Researcher: The target is the secretion accessory protein EsaB/YukD from Lactobacillales: MKNHIEISLEWMGKQVDLAVPSNVTSHRLVDLLSESFKANGQKLPENWHFIVKGKSVALGSGLTLQELGLGNGDILQLVVGEENENI

The starting design is an 86-residue minibinder: LNLRRMSADDFDSSKMTLLKRYDKGDNSVEVYKDENGIAKAKVRVADLRYGYSLIRLFNAGVPGSRADEVLEVAKKELAELERELQ

Folding the sequences together gives this model.
């Protein structure tokens, strides 16, 4: 079984096309991409997650991308996790 | 000959015919012909440390009969993408 999906990561008008493992959670994917981009000198916010364009998917669950039904051609939009409503 | 970037949601290789492939280690260039006979290219650079690949997709805008020409231009795009991964 092929465990990779071809998706786009989109942020602020920039788009990167990737083939990523589908057998990881969204949190693992975020960690994996954050570390790789950091190692390549790219500046991503440290507190980001993503949503799937045009789909309502429970990305905060413990499910893998494959279990959430993500596939080739999906667009993952980077959202900065701004949880500073209190102070 | 200028390749035009395109998004992954517009690129469906299951509906295309693979015309040419060039492999450079774990990286590759593939040239396809779409349903309308137009050449498309996929450039892939693997990041083995993190287990994913960077992909760039292109519309060549020329017939698939010019696949060799498209391949040579796409090899330049492969080299550029390799530099970005480093």
């Amino acid at each position: 079984m092929k465990n990779h999906i071809e998706i786009s990561l989109e942020w602020m008008g920039k788009q990167v096309d990737l083939a990523v493992p589908s057998n990881v959670t969204s949190h693992r994917l975020v960690d994996l991409l954050s570390e790789s981009f950091k190692a390549n000198g790219q500046k991503l916010p440290e507190n980001w997650h993503f949503i799937v364009k045009g789909k309502s998917v429970a990305l905060g669950s413990g499910l893998t991308l494959q279990e959430l039904g993500l596939g080739n051609g999906d667009i993952l939009q980077l959202v900065v996790g701004e949880e500073n409503e209190n102070i | 000959l200028n390749l035009r970037r395109m998004s992954a949601d517009d690129f469906d290789s299951s509906k295309m015919t693979l015309l040419k492939r060039y492999d450079k280690g774990d990286n590759s260039v593939e040239v396809y012909k779409d349903e309308n006979g137009i050449a498309k290219a996929k450039v892939r650079v693997a990041d083995l440390r993190y287990g994913y690949s960077l992909i760039r997709l292109f519309n060549a805008g020329v017939p698939g009969s010019r696949a060799d020409e498209v391949l040579e231009v796409a090899k330049k795009e492969l080299a550029e993408l390799e530099r970005e991964l480093q």

Where do they meet?

Modeller: The target offers a strand around D17, L18 and A19, with H4 and E6 nearby, and a helical stretch from L32 to N40. Structures and outcomes here are computed rather than measured, each effect resting on a structure prediction model's interface score.

Researcher: The first round is S7T, in a binder loop. What happens?

Modeller: Predicted affinity is about the same. Serine only grazes target Q15, and threonine has no lasting contact, so little seems to be at stake. The starting design remains the running best.

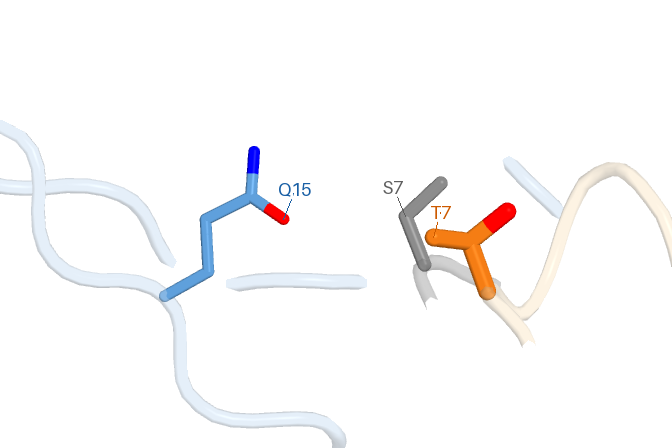
Binder S7T near target Q15, with the old side chain gray, the new one orange and target residues blue. In every panel, a dashed line is a polar contact in that particular model; only those that persist from model to model count as bonds in the text.

Researcher: What about Y50V, in the loop before binder strand 4?

Modeller: Computed binding goes down, so Y50 stays. Tyrosine rests against target E35 and S36, whereas the valine variant cannot be placed reliably. Valine may be too short to reach the helix.

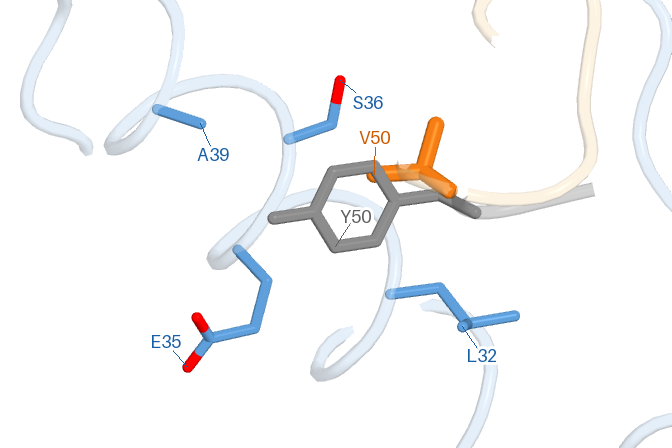
Y50V beside target L32, E35, S36 and A39.

Researcher: And Y52I, on strand 4?

Modeller: Predicted affinity is much higher, making this the running best. Tyrosine contacts target L18, V20, L32, L33 and S36, with a hydrogen bond to S36. Isoleucine keeps the packing against V20, L33 and S36, while binder R44 gains a salt bridge to target E6. A compact hydrophobic side chain probably fits better between the target's strand and helix.

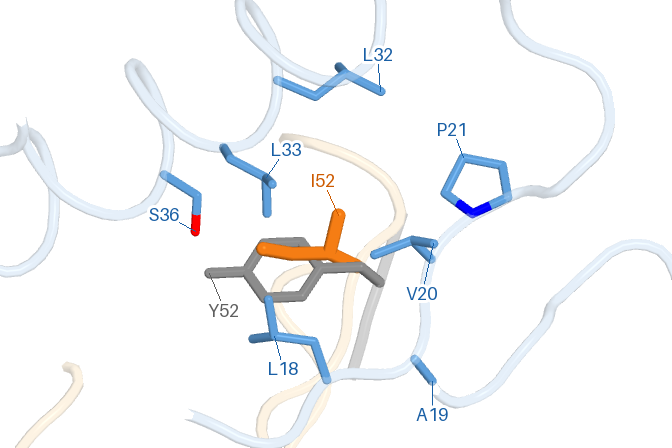
Y52I among target L18, V20, L32, L33 and S36.

Researcher: How does the loop substitution R49Q fare?

Modeller: It is far inferior by the score and is dropped. Arginine hydrogen-bonds to target N40; glutamine finds no steady partner, although binder I52 picks up target L32. The lost bond or charge may matter, but the contacts alone don't establish the cause.

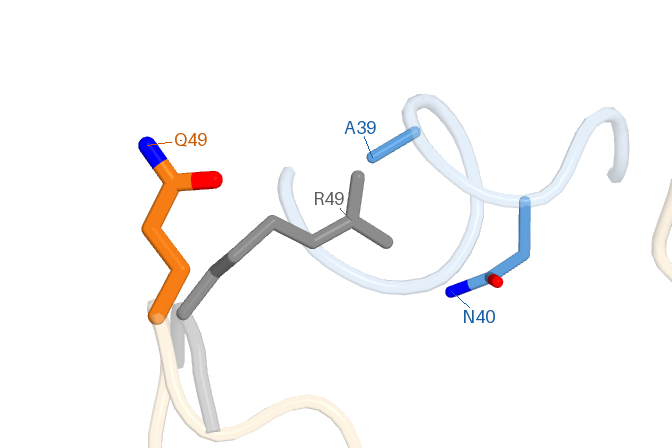
R49Q near target A39 and N40.

Researcher: What if K15D, in a loop, comes with S53G and I55L on strand 4?

Modeller: Computed binding goes down sharply, and none is kept. Beforehand, binder K15 has no stable contact, while S53 and I55 form backbone hydrogen bonds with target A19 and D17, respectively. The variant has no dependable pose. Glycine's flexibility could loosen that strand pairing, but no single substitution can be blamed.

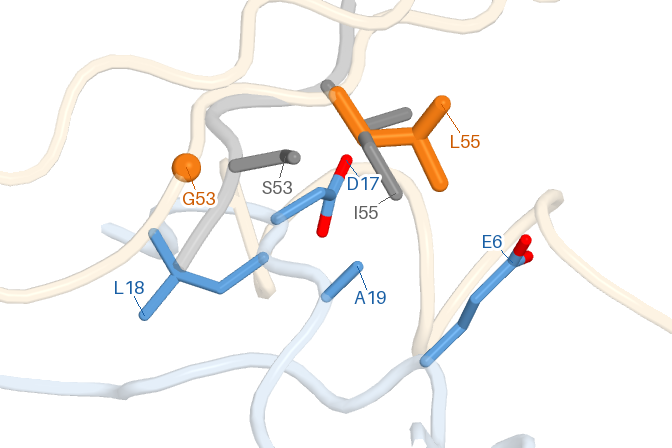
I55L and S53G laid onto the earlier design's pose, beside target E6, D17, L18 and A19.

Researcher: What does S53V do alone?

Modeller: It is computed to be strongly unfavorable, so serine stays. Valine preserves the backbone bond to target A19 and adds packing against M1 and A19. Those contacts don't explain the loss.

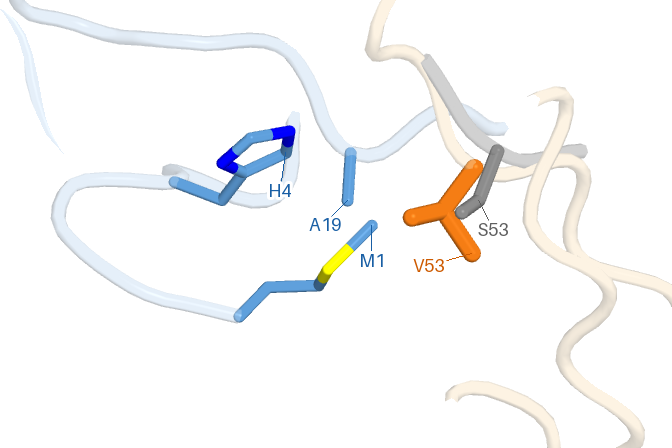
S53V with target M1, H4 and A19.

Researcher: Back at binder position 52, what about I52N?

Modeller: Predicted affinity is much lower, and isoleucine is retained. Its contacts with target V20, L33 and S36 give way to an uncertain placement. Asparagine is similar in size, but burying its polar amide in this largely hydrophobic patch is probably costly.

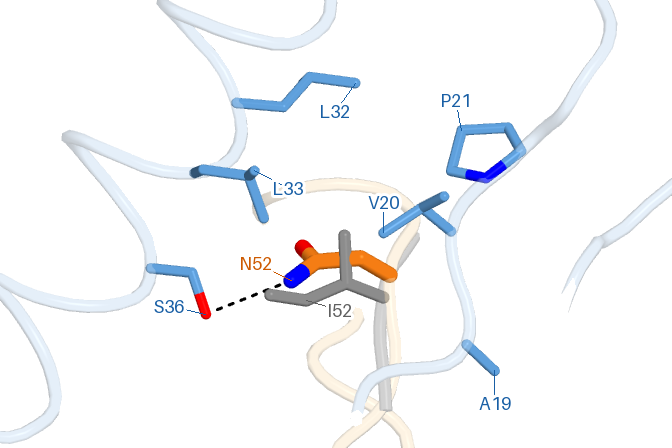
I52N beside target V20, L32, L33 and S36.

Researcher: And L54F, further along strand 4?

Modeller: Computed binding goes up, and F54 joins I52 in the running best. Leucine lies against target L18; phenylalanine reaches F37 too, plausibly bridging strand and helix with its larger ring. Elsewhere, binder L85 gains contact with target Q42, and binder R49 loses its hydrogen bond to N40, so that bond appears dispensable here.

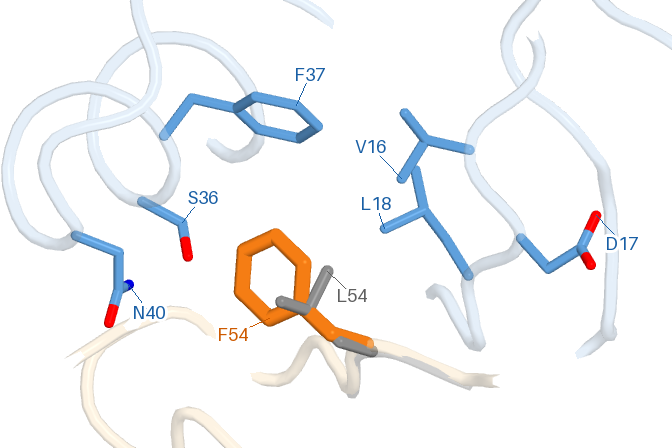
L54F among target V16, L18, F37 and N40.

Researcher: What happens when I52Y restores the starting residue?

Modeller: The result is far inferior by the score and is set aside. Isoleucine now sits against target L33 and S36, while the tyrosine variant has no convincing pose. The preference for isoleucine holds with either leucine or phenylalanine at binder position 54.

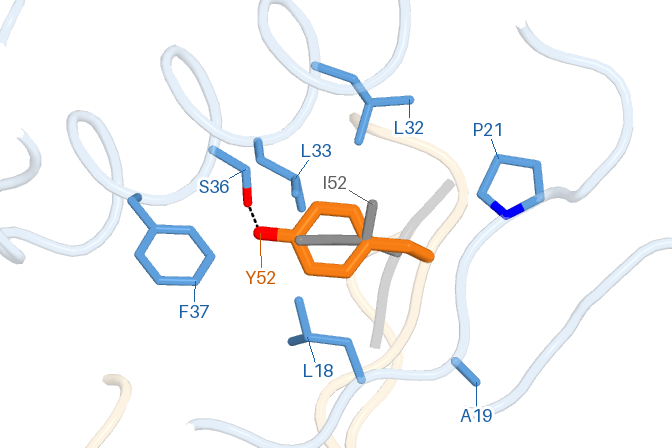
I52Y near target L18, L33, S36 and F37.

Researcher: How about D47T, on binder strand 3?

Modeller: Predicted affinity is far lower, so D47 remains. Aspartate hydrogen-bonds to target S36 and N40, whereas threonine merely rests against S36. Packing also shifts elsewhere, with gains for binder I52 and F54 and losses for Y50, I55 and L85. The carboxylate may help position the binder along the helix.

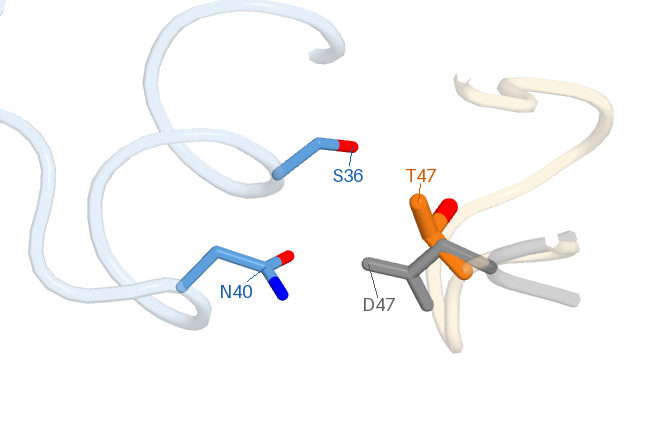
D47T beside target S36 and N40.

Researcher: This round combines D47N, S53T and I55A on those two strands. What follows?

Modeller: The set is computed to be highly unfavorable and is discarded. The running best has D47's bonds to the target helix, the strand pairing, and I55's packing against target E6, D17, L18 and A19; the variant cannot be positioned with confidence. Alanine offers less packing surface, but its effect isn't separable from the others.

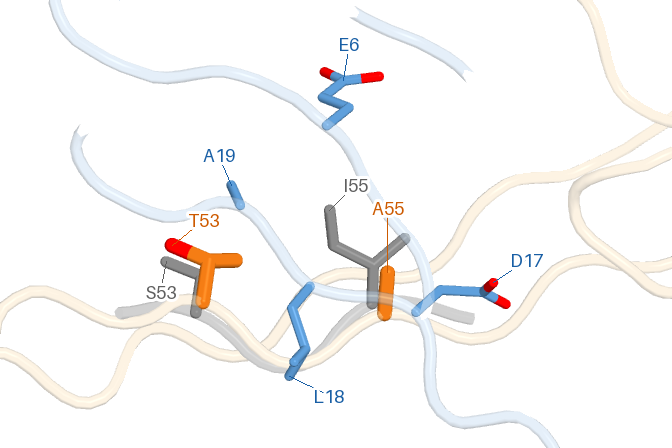
I55A and S53T with target E6, D17, L18 and A19.

Researcher: What does F54D do on strand 4?

Modeller: Computed binding goes down steeply, and phenylalanine stays. Its packing against target L18 and F37 becomes glancing contact with V16, D17 and L18, and binder D47 loses its hydrogen bonds to the helix. A short, charged side chain is probably a poor match for this nonpolar surface.

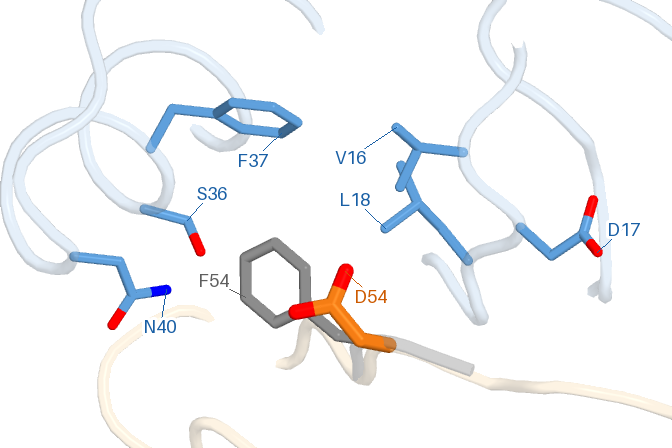
F54D among target V16, D17, L18 and F37.

Researcher: And E84D, in the binder's helix?

Modeller: The two are about level by the score, leaving the running best unchanged. Glutamate skims target N40 and Q42, and the aspartate variant makes a backbone hydrogen bond to Q42. Shortening this acidic side chain seems to matter little.

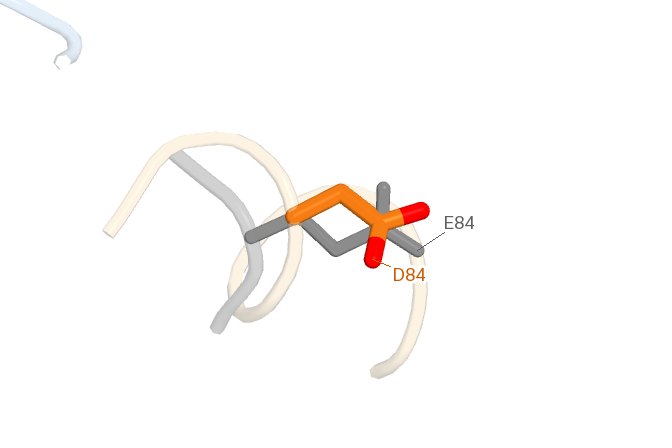
E84D, with no target residue close enough to be drawn.

Researcher: What about I52F on strand 4?

Modeller: Predicted affinity is much lower, so I52 is kept. Phenylalanine adds target L18 and V20 to the contacts with L33 and S36. However, binder D47 and L85 lose their respective bond and packing with target N40, and binder I55 loses A19. The ring may disturb its neighbors' fit. With tyrosine also disfavored, bulk or shape is a likelier problem than the hydroxyl.

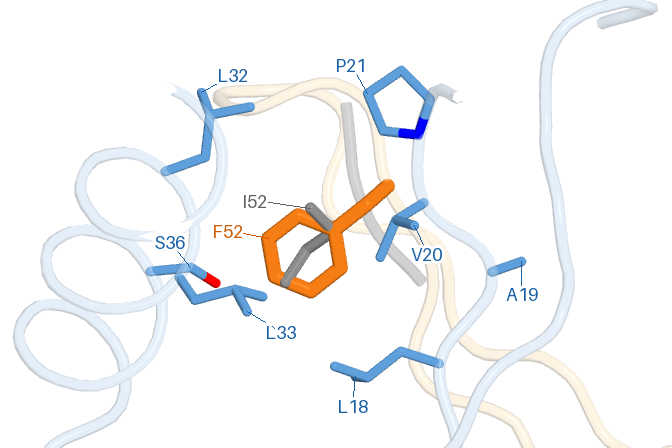
I52F among target L18, V20, L33 and S36.

Researcher: How does S53V fare now that the binder carries F54?

Modeller: It is again far inferior by the score, and is not adopted. Serine pairs with target A19 through the backbone; this time the valine variant has no reliable placement. Why serine is preferred remains unclear.

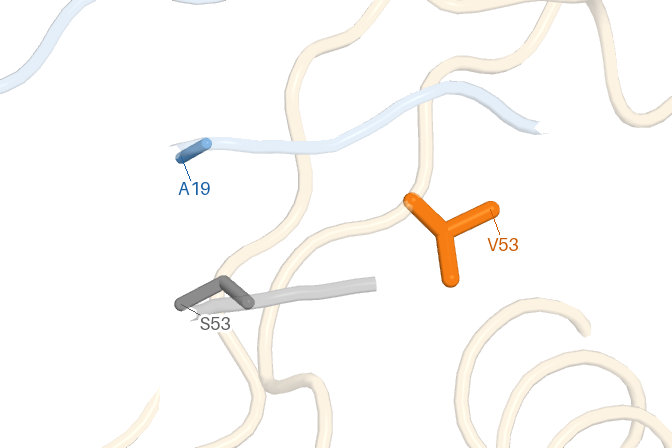
S53V laid onto the earlier design's pose, beside target A19.

Researcher: What comes of R49K in the loop, with I55L and L57F on strand 4?

Modeller: Computed binding goes up, and all three enter the running best. Binder R49 only brushes target A39 and N40, and lysine has no persistent contact. L55 retains isoleucine's packing and backbone bond. F57 settles against target D17, which leucine hardly reached, and binder A8 also gains contact there. Fuller coverage of the target strand may help, though no substitution is isolated.

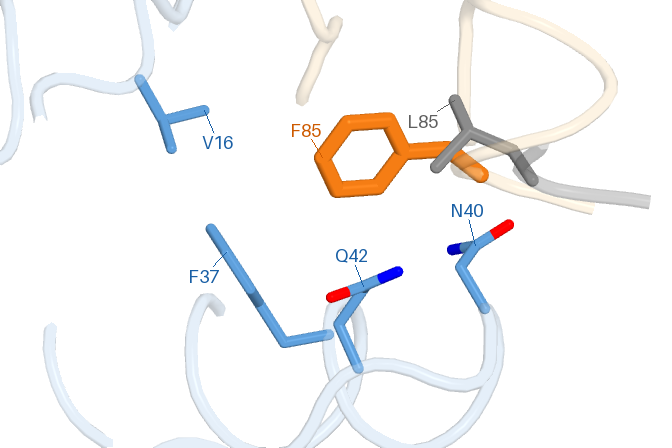
L85F, a separate variant of the binder, near target V16, F37, N40 and Q42.

Researcher: Take the round just before that combination: L85F, in the binder's helix, on the design carrying only Y52I and L54F. How does it compare with that design?

Modeller: It is computed to be unfavorable. Leucine lies against target N40 and Q42; phenylalanine keeps both and adds F37, so the contacts don't account for the decline. L85 therefore stays, and is present when R49K, I55L and L57F are carried forward.

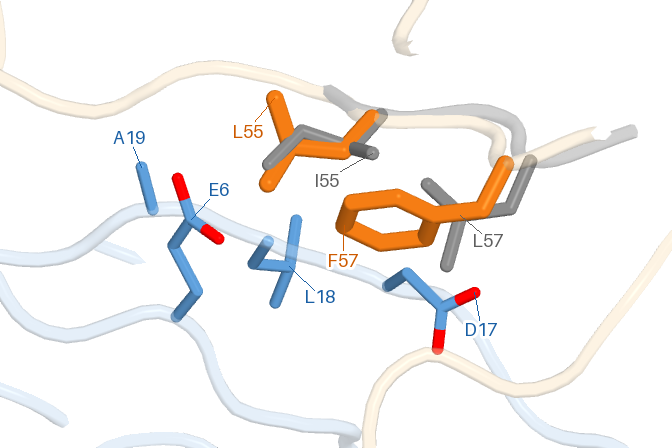
I55L and L57F beside target E6, D17, L18 and A19.

Researcher: On that updated running best, what about D9Q in a loop, with D47N and F54D on the strands?

Modeller: Predicted affinity is lower, and the set is dropped. Binder D9 rests on target G73, while glutamine only grazes G73 and I75. N47 keeps the hydrogen bond to target S36 but loses N40. D54 trades packing against target L18, F37 and N40 for faint contacts. F54D plausibly contributes, given its earlier result, though the contacts don't explain why this decline is milder.

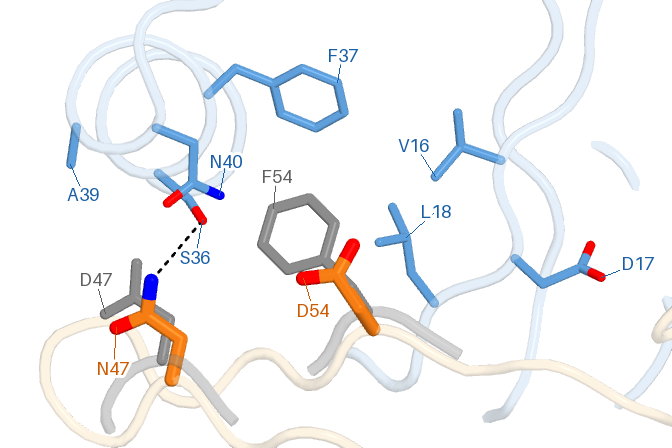
F54D and D47N near target L18, S36, F37 and N40.

Researcher: Which design is best overall?

Modeller: The one carrying R49K, Y52I, L54F, I55L and L57F. Its predicted affinity is much higher than the start's, and its interface is modelled with confidence: LNLRRMSADDFDSSKMTLLKRYDKGDNSVEVYKDENGIAKAKVRVADLKYGISFLRFFNAGVPGSRADEVLEVAKKELAELERELQ

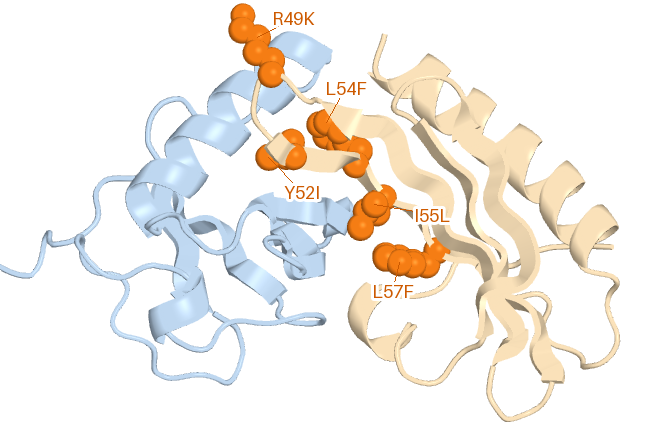
The whole final complex, with the target pale blue, the binder pale orange and side chains that differ from the start as orange spheres.

Researcher: So what does this target want from a binder?

Modeller: The predictions favor a strand whose backbone pairs with target A19 and D17 through binder positions 53 and 55. Along it, they favor compact, hydrophobic I52 against target L33 and S36, serine at 53, and aromatic F54 spanning target L18 and F37. Binder L55 and F57 cover the target strand, though their benefit is seen only together with K49.

Around that core, binder D47 hydrogen-bonds to target S36 and N40, binder Y50 lies along the helix, and binder K42 forms a salt bridge with target E6. On the binder, the predictions argue against aromatic rings or asparagine at 52, valine at 50 or 53, aspartate at 54, threonine at 47, glutamine at 49 and phenylalanine at 85, even where a substitution adds contacts.